Side-chain substitutions in a minibinder against a bacterial cyclic nucleotide-binding domain

The target is a bacterial protein containing a cyclic nucleotide-binding domain, and the binder is a helical miniprotein of 66 residues.

Target sequence: MTERPAHLAHLEHLGDATKFSPQIHALIPKCDLLENFSPAEVRLLAHFMDVYQAPAGTEIIREGEGGDFMLMLIEGKVEVLKRDRWNTPQMIAVVEAGKTLGEMSMIDGEPRFATCLAAEPTVLAVLDRENLARIIVEQPMLGAKILMELVLMLSQRLRSTSARLLQLMDDQSHRATNLL

Starting binder: MDERLEEKIAFFEEQVRYVLKKLEESDEDDKEKIAEIILDILSMFSRFVKRYIRNGGGDDDAVFLA

The site is largely helical. It includes target residues Met104 to Asp108, Arg129 to Val137 and a long stretch from Ala144 to Leu165, with strand and loop residues such as Val80, Ile92 and Phe113 alongside. All structures and binding effects described here are predicted by computation, and none has been measured. Each step modifies the template, meaning the best design so far.

(1) The substitution p.Leu23Tyr replaces a leucine in binder helix 1 that rests against target Ile136. It is predicted to be damaging, and the template stands. The tyrosine keeps that contact, reaches Pro140 and hydrogen-bonds to the Ile136 backbone, while binder Ala62 loses target Ile92. The local gains do not explain the outcome.

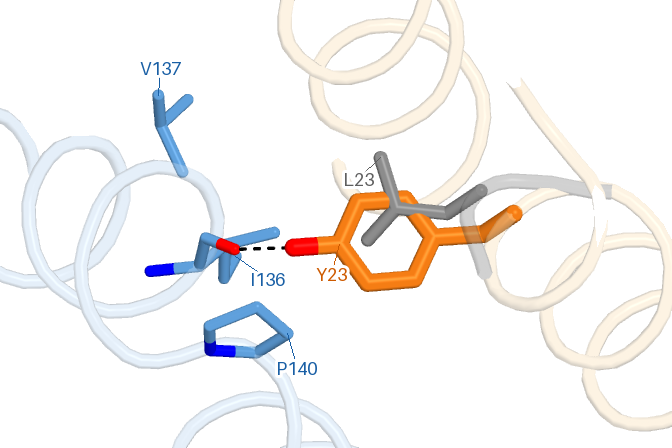
The p.Leu23Tyr site, with the old side chain in gray, the new one in orange and target Ile136, Val137 and Pro140 in blue. Only one of the repeated predictions is pictured each time, with dashes for its possible hydrogen bonds; the text counts only contacts that most of the models share.

(2) Both p.Asp2Ser and p.Lys8Ala remove charges from helix 1, at positions with no persistent target contact. By the model, the variant is more likely to bind, and it becomes the template. Neither new residue engages the target, and helix 2 even loses some contact with target Met104 and Ile107, so the interface offers no evident explanation.

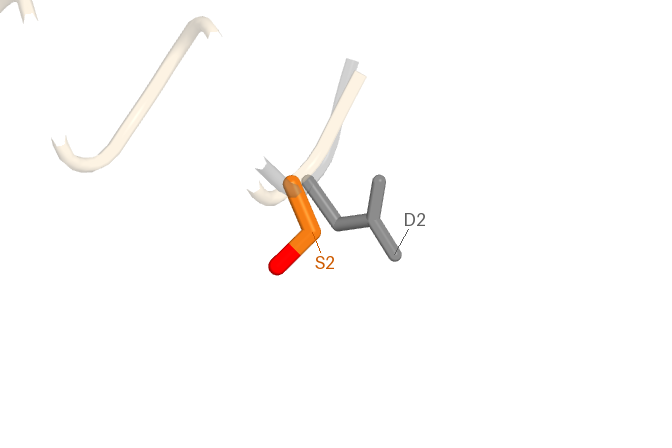
The p.Asp2Ser site, with no target residue near enough to draw.

(3) In helix 2, p.Ala35Met enlarges a residue lying against target Ile136, and p.Ser46Ile replaces one that hydrogen-bonds to target Asp108 and touches Leu154. The pair is predicted to be severely damaging and is discarded. No reliable placement of the binder emerges. Isoleucine cannot supply the serine's hydrogen bond, and either larger side chain might crowd the interface, but their effects cannot be separated.

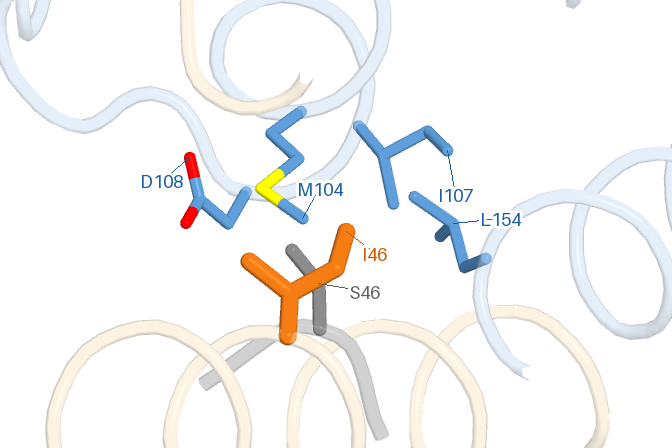
The p.Ser46Ile site with target Met104, Ile107, Asp108 and Leu154.

(4) The substitutions p.Ala62Phe and p.Val63Met alter helix 3, where the alanine meets target Ile92 and Phe113 and the valine meets Val80. The resulting design is less likely to bind, by the model, and is not retained. Met63 adds target Ala93 to its contacts, whereas Phe62 keeps Phe113 but loses Ile92. The added bulk may fit this surface poorly, though neither substitution is tested alone.

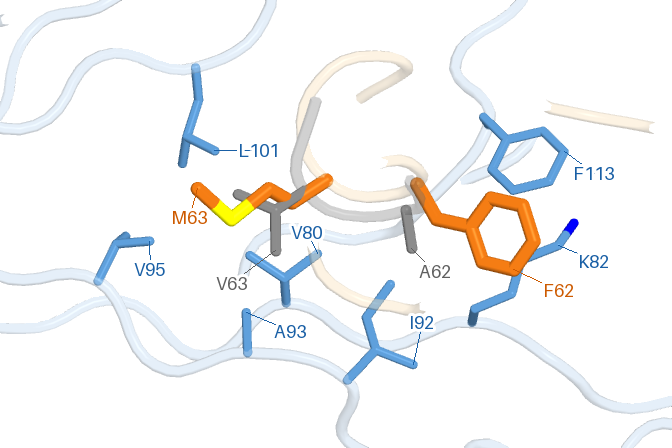
The p.Val63Met and p.Ala62Phe sites with target residues including Val80, Ile92, Ala93 and Phe113.

(5) With p.Phe64Leu, helix 3 gives up an aromatic ring that lies against target Met104 and Arg157. The change is predicted to be damaging, so phenylalanine stays. Leu64 makes no lasting target contact, and binder Asp61 loses its salt bridge to Arg157. The larger ring probably helps to seat this helix.

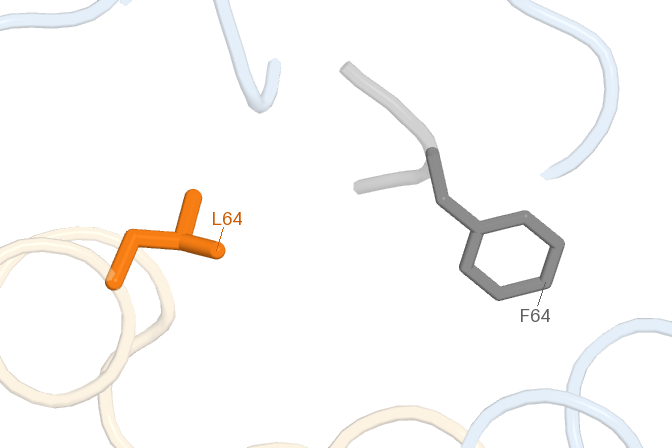
The p.Phe64Leu site, with the old binder superimposed on the new pose and no target residue near enough to draw.

(6) This step combines p.Leu42Tyr, at a helix 2 residue nestled among target Ile107, Leu150 and Val151, with p.Ala62Pro, at the helix 3 contact with Ile92 and Phe113. The model makes binding far less likely, and the template is unchanged. The complex has no dependable predicted arrangement. Tyrosine brings bulk and a hydroxyl into a nonpolar patch, and proline can distort a helix, so either could be responsible.

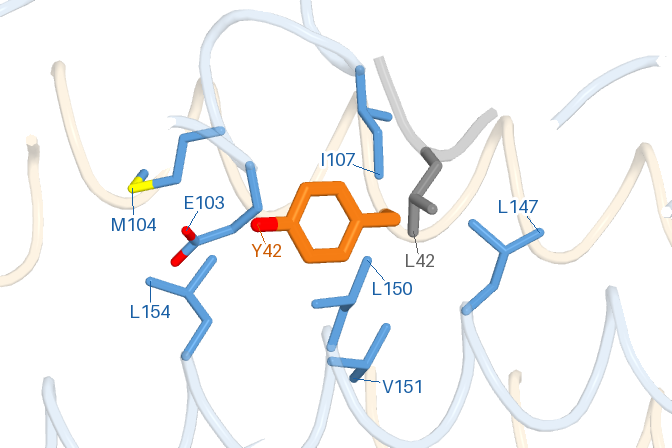
The p.Leu42Tyr site with target residues including Ile107, Leu150, Val151 and Leu154.

(7) The substitution p.Glu6Asp shortens a helix 1 residue that forms a salt bridge with target Arg159, while p.Leu42Phe enlarges the contact with Ile107, Leu150 and Val151. Together they are predicted to be strongly damaging and are rejected. Asp6 preserves the bridge and Phe42 adds target Leu147, but binder Phe45 loses Val151 and Ser46 loses Leu154. A ring at position 42 may displace its neighbors, which would also fit step 6, although neither step isolates it.

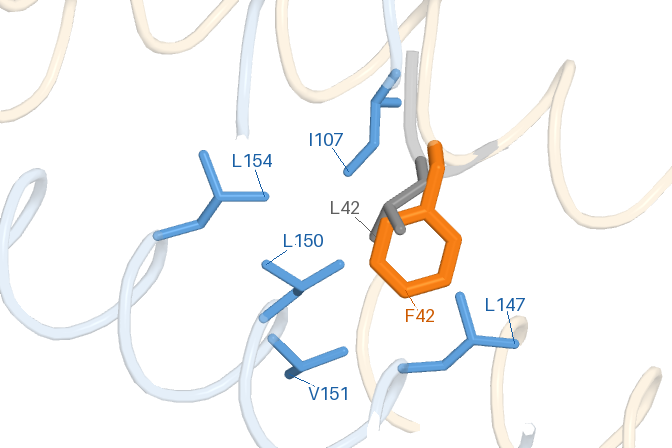
The p.Leu42Phe site with target Ile107, Leu147, Leu150, Val151 and Leu154.

(8) In helix 2, p.Leu39Arg replaces a leucine contacting target Arg129, Leu132, Ala133 and Ile136, and p.Lys50Arg replaces the salt-bridge partner of target Asp108. Binding becomes much less likely in the model, and both are dropped. Arg50 keeps the bridge and adds a hydrogen bond to target Ser105. Arg39 trades the leucine's contacts for Leu147 and lies near the like charge of Arg129, making it the more plausible cause.

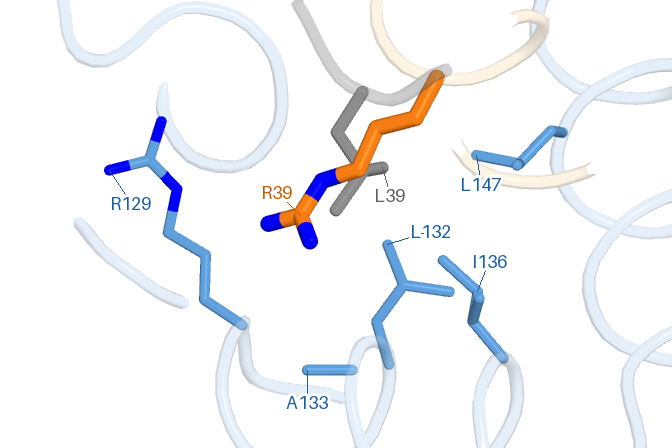
The p.Leu39Arg site with target Arg129, Leu132, Ala133, Ile136 and Leu147.

(9) Also in helix 2, p.Ser43Asn alters a contact with target Ile107 and Asp108, and p.Phe48Tyr one with Leu158. The predicted damage is large, leaving the template in place. Tyr48 still meets Leu158, but Asn43 loses Ile107, and binder Leu39 and Asp40 both lose target Arg129. Position 43 may have little room beyond serine, though the tyrosine could also contribute.

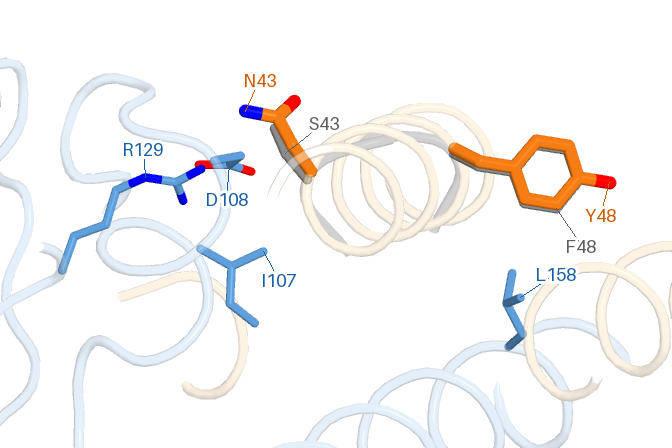
The p.Ser43Asn and p.Phe48Tyr sites with target Ile107, Asp108, Arg129 and Leu158.

(10) Here p.Leu20Ile changes a helix 1 contact with target Ala144, p.Glu32Asp shortens a helix 2 residue grazing Val137, and p.Ala66Ile enlarges the terminal residue, which only skims the surface around Leu101 and Phe113. The combination is predicted to be advantageous and becomes the template. Ile20 extends to target Leu147 and Met148, while Asp32 remains peripheral. Ile66 settles against target Ile61, Val80, Ala114 and Cys116, with backbone hydrogen bonds to Ser105 and Arg112. Fuller nonpolar packing probably helps, but no single substitution can be credited.

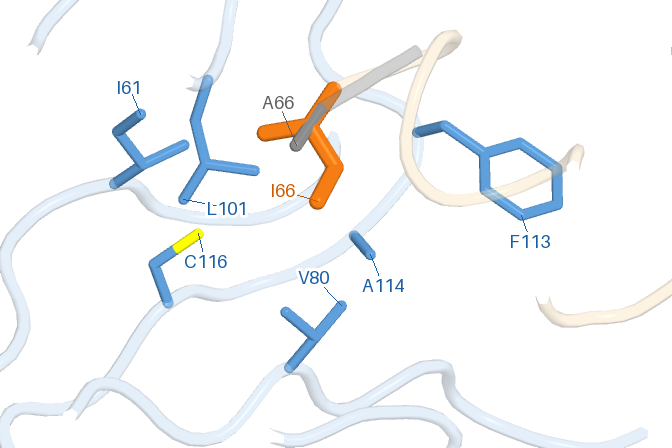
The p.Ala66Ile site with target residues including Ile61, Val80, Ala114 and Cys116.

(11) The substitution p.Glu13Lys reverses the charge of a helix 1 residue hydrogen-bonded to target Ser155, and p.Gly57Asn replaces a loop glycine lightly touching Thr161 and Arg164. This variant is far less likely to bind, by the model, and is set aside. Lys13 lies against target Val151 without the hydrogen bond, and Asn57 has no persistent partner. The lost bond, a positive charge near target Arg159 and reduced loop flexibility are all possible causes.

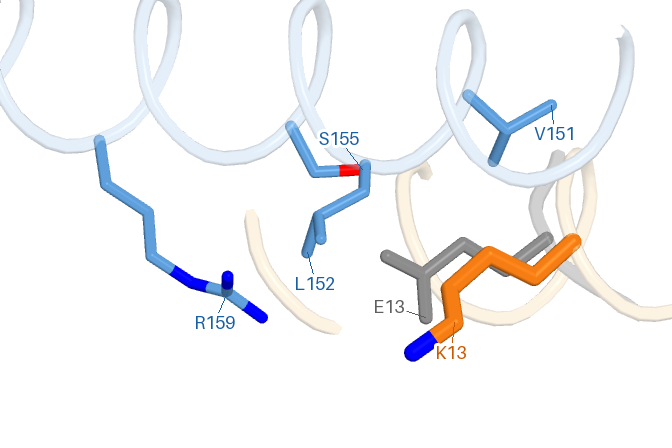
The p.Glu13Lys site with target Val151, Leu152, Ser155 and Arg159.

(12) At the end of helix 2, p.Gly56Tyr adds a side chain where glycine only brushes target Thr161, Arg164, Leu165 and Leu168. The substitution is predicted to be advantageous and is carried forward. Tyr56 rests against Leu165, probably covering nonpolar surface that glycine leaves exposed.

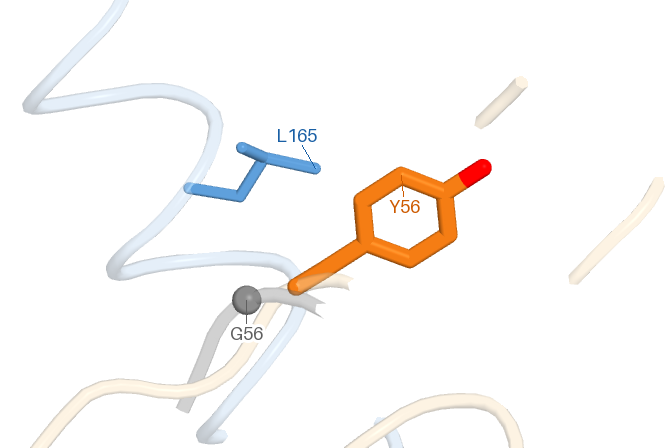
The p.Gly56Tyr site with target Leu165.

(13) Made alone, p.Glu13Ala truncates the glutamate that hydrogen-bonds to target Ser155. The model rates binding as less likely, so glutamate is kept. Ala13 merely grazes target Val151, and binder Leu42 loses its contact with that valine. The hydrogen bond disappears both here and in step 11, suggesting that it helps to position helix 1.

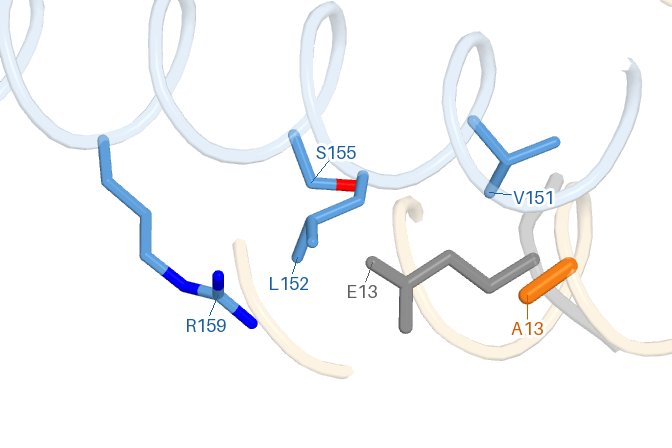
The p.Glu13Ala site with target Val151, Leu152, Ser155 and Arg159.

(14) This step introduces p.Met1Ser, p.Leu23His, p.Asp61Met and p.Ala62Asp. In the template, Met1 skims target Leu165, Leu23 meets Ile136 and Pro140, Asp61 hydrogen-bonds to Thr161 and pairs with Arg164, and Ala62 touches Phe113. The set is predicted to be advantageous and is adopted. Ser1 makes no lasting contact, His23 keeps Ile136, Met61 lies along Thr161 and Arg164, and Asp62 retains Phe113. Binder Glu36 also gains a salt bridge to target Arg129. That bridge or the methionine's packing may offset the lost polar bonds, but individual contributions are unresolved.

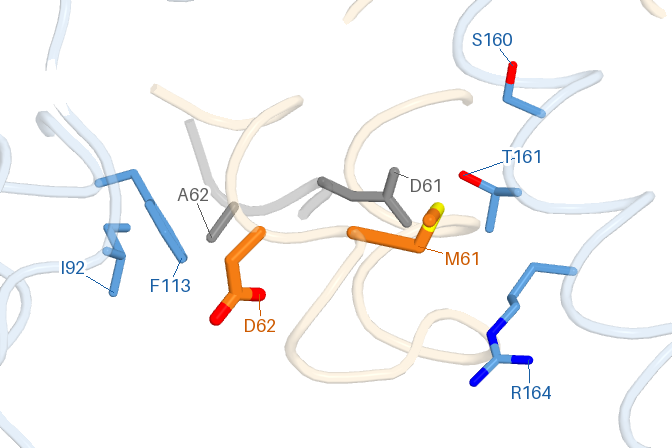
The p.Asp61Met and p.Ala62Asp sites with target Ile92, Phe113, Ser160, Thr161 and Arg164.

(15) The substitution p.Phe45Leu removes a helix 2 ring spanning target Val151, Leu154, Ser155 and Leu158. It is predicted to be severely damaging and is not kept. Leu45 reaches only Leu154, so this patch appears to need the breadth of the ring as well as its hydrophobicity.

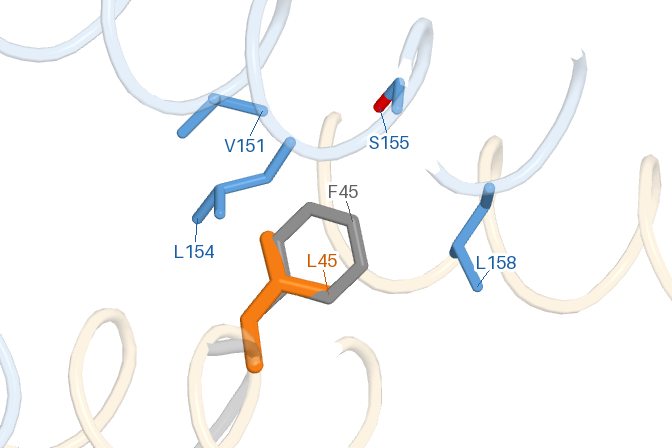
The p.Phe45Leu site with target Val151, Leu154, Ser155 and Leu158.

(16) In helix 1, p.Phe11Tyr adds a hydroxyl to a residue with no persistent target contact. It is predicted to be tolerated, with essentially no change, and the template stands. Tyr11 likewise stays clear of the target, which probably accounts for the neutral result.

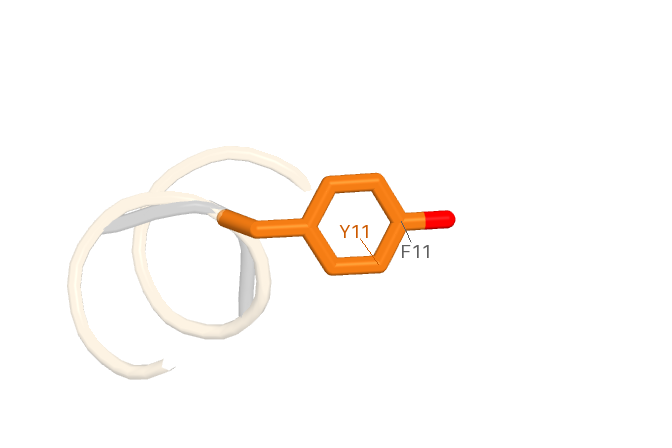
The p.Phe11Tyr site, with no target residue near enough to draw.

The best design is the template from step 14, combining the substitutions of steps 2, 10, 12 and 14. By the model, it is far more likely to bind than the starting design, and its interface is predicted with confidence.

Final binder: SSERLEEAIAFFEEQVRYVIKKHEESDEDDKDKIAEIILDILSMFSRFVKRYIRNYGGDDMDVFLI

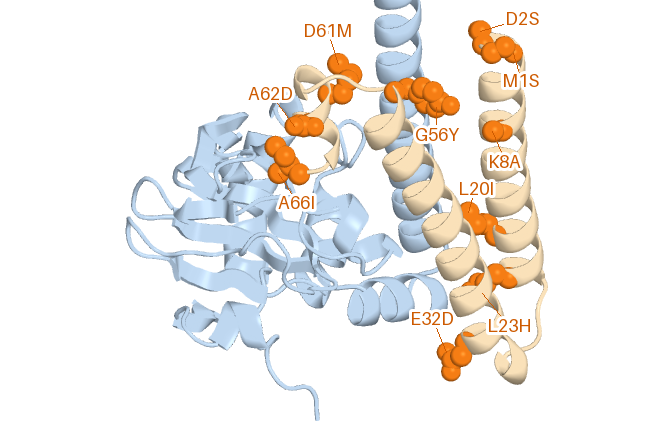
The final complex, with the target in pale blue, the binder in pale orange and side chains that differ from the start as orange spheres.

Against this target, the predictions favor a nonpolar core with closely fitted side chains. Single substitutions give the clearest evidence: binder Phe45 against target Val151 to Leu158, Phe64 beside Arg157 and Tyr56 on Leu165 all support aromatic rings, while Glu13 supports a hydrogen-bond acceptor facing Ser155. Combined substitutions suggest, less firmly, leucine at binder positions 39 and 42, small residues at 35, 43 and 46, and isoleucine at 20 and 66, the latter lying against target Val80 and Ile92 in the final model. Around this core, binder Glu6, Glu36, Asp40 and Asp60 pair with target arginines, while Arg47 and Lys50 pair with target Glu110 and Asp108.

The predictions disfavor shrinking binder Phe45 or Phe64 to leucine, removing the Glu13 carboxylate and placing tyrosine at position 23. More tentatively, they argue against rings at position 42, added bulk at 35, 43 or 46, and a positive charge at 39 facing target Arg129.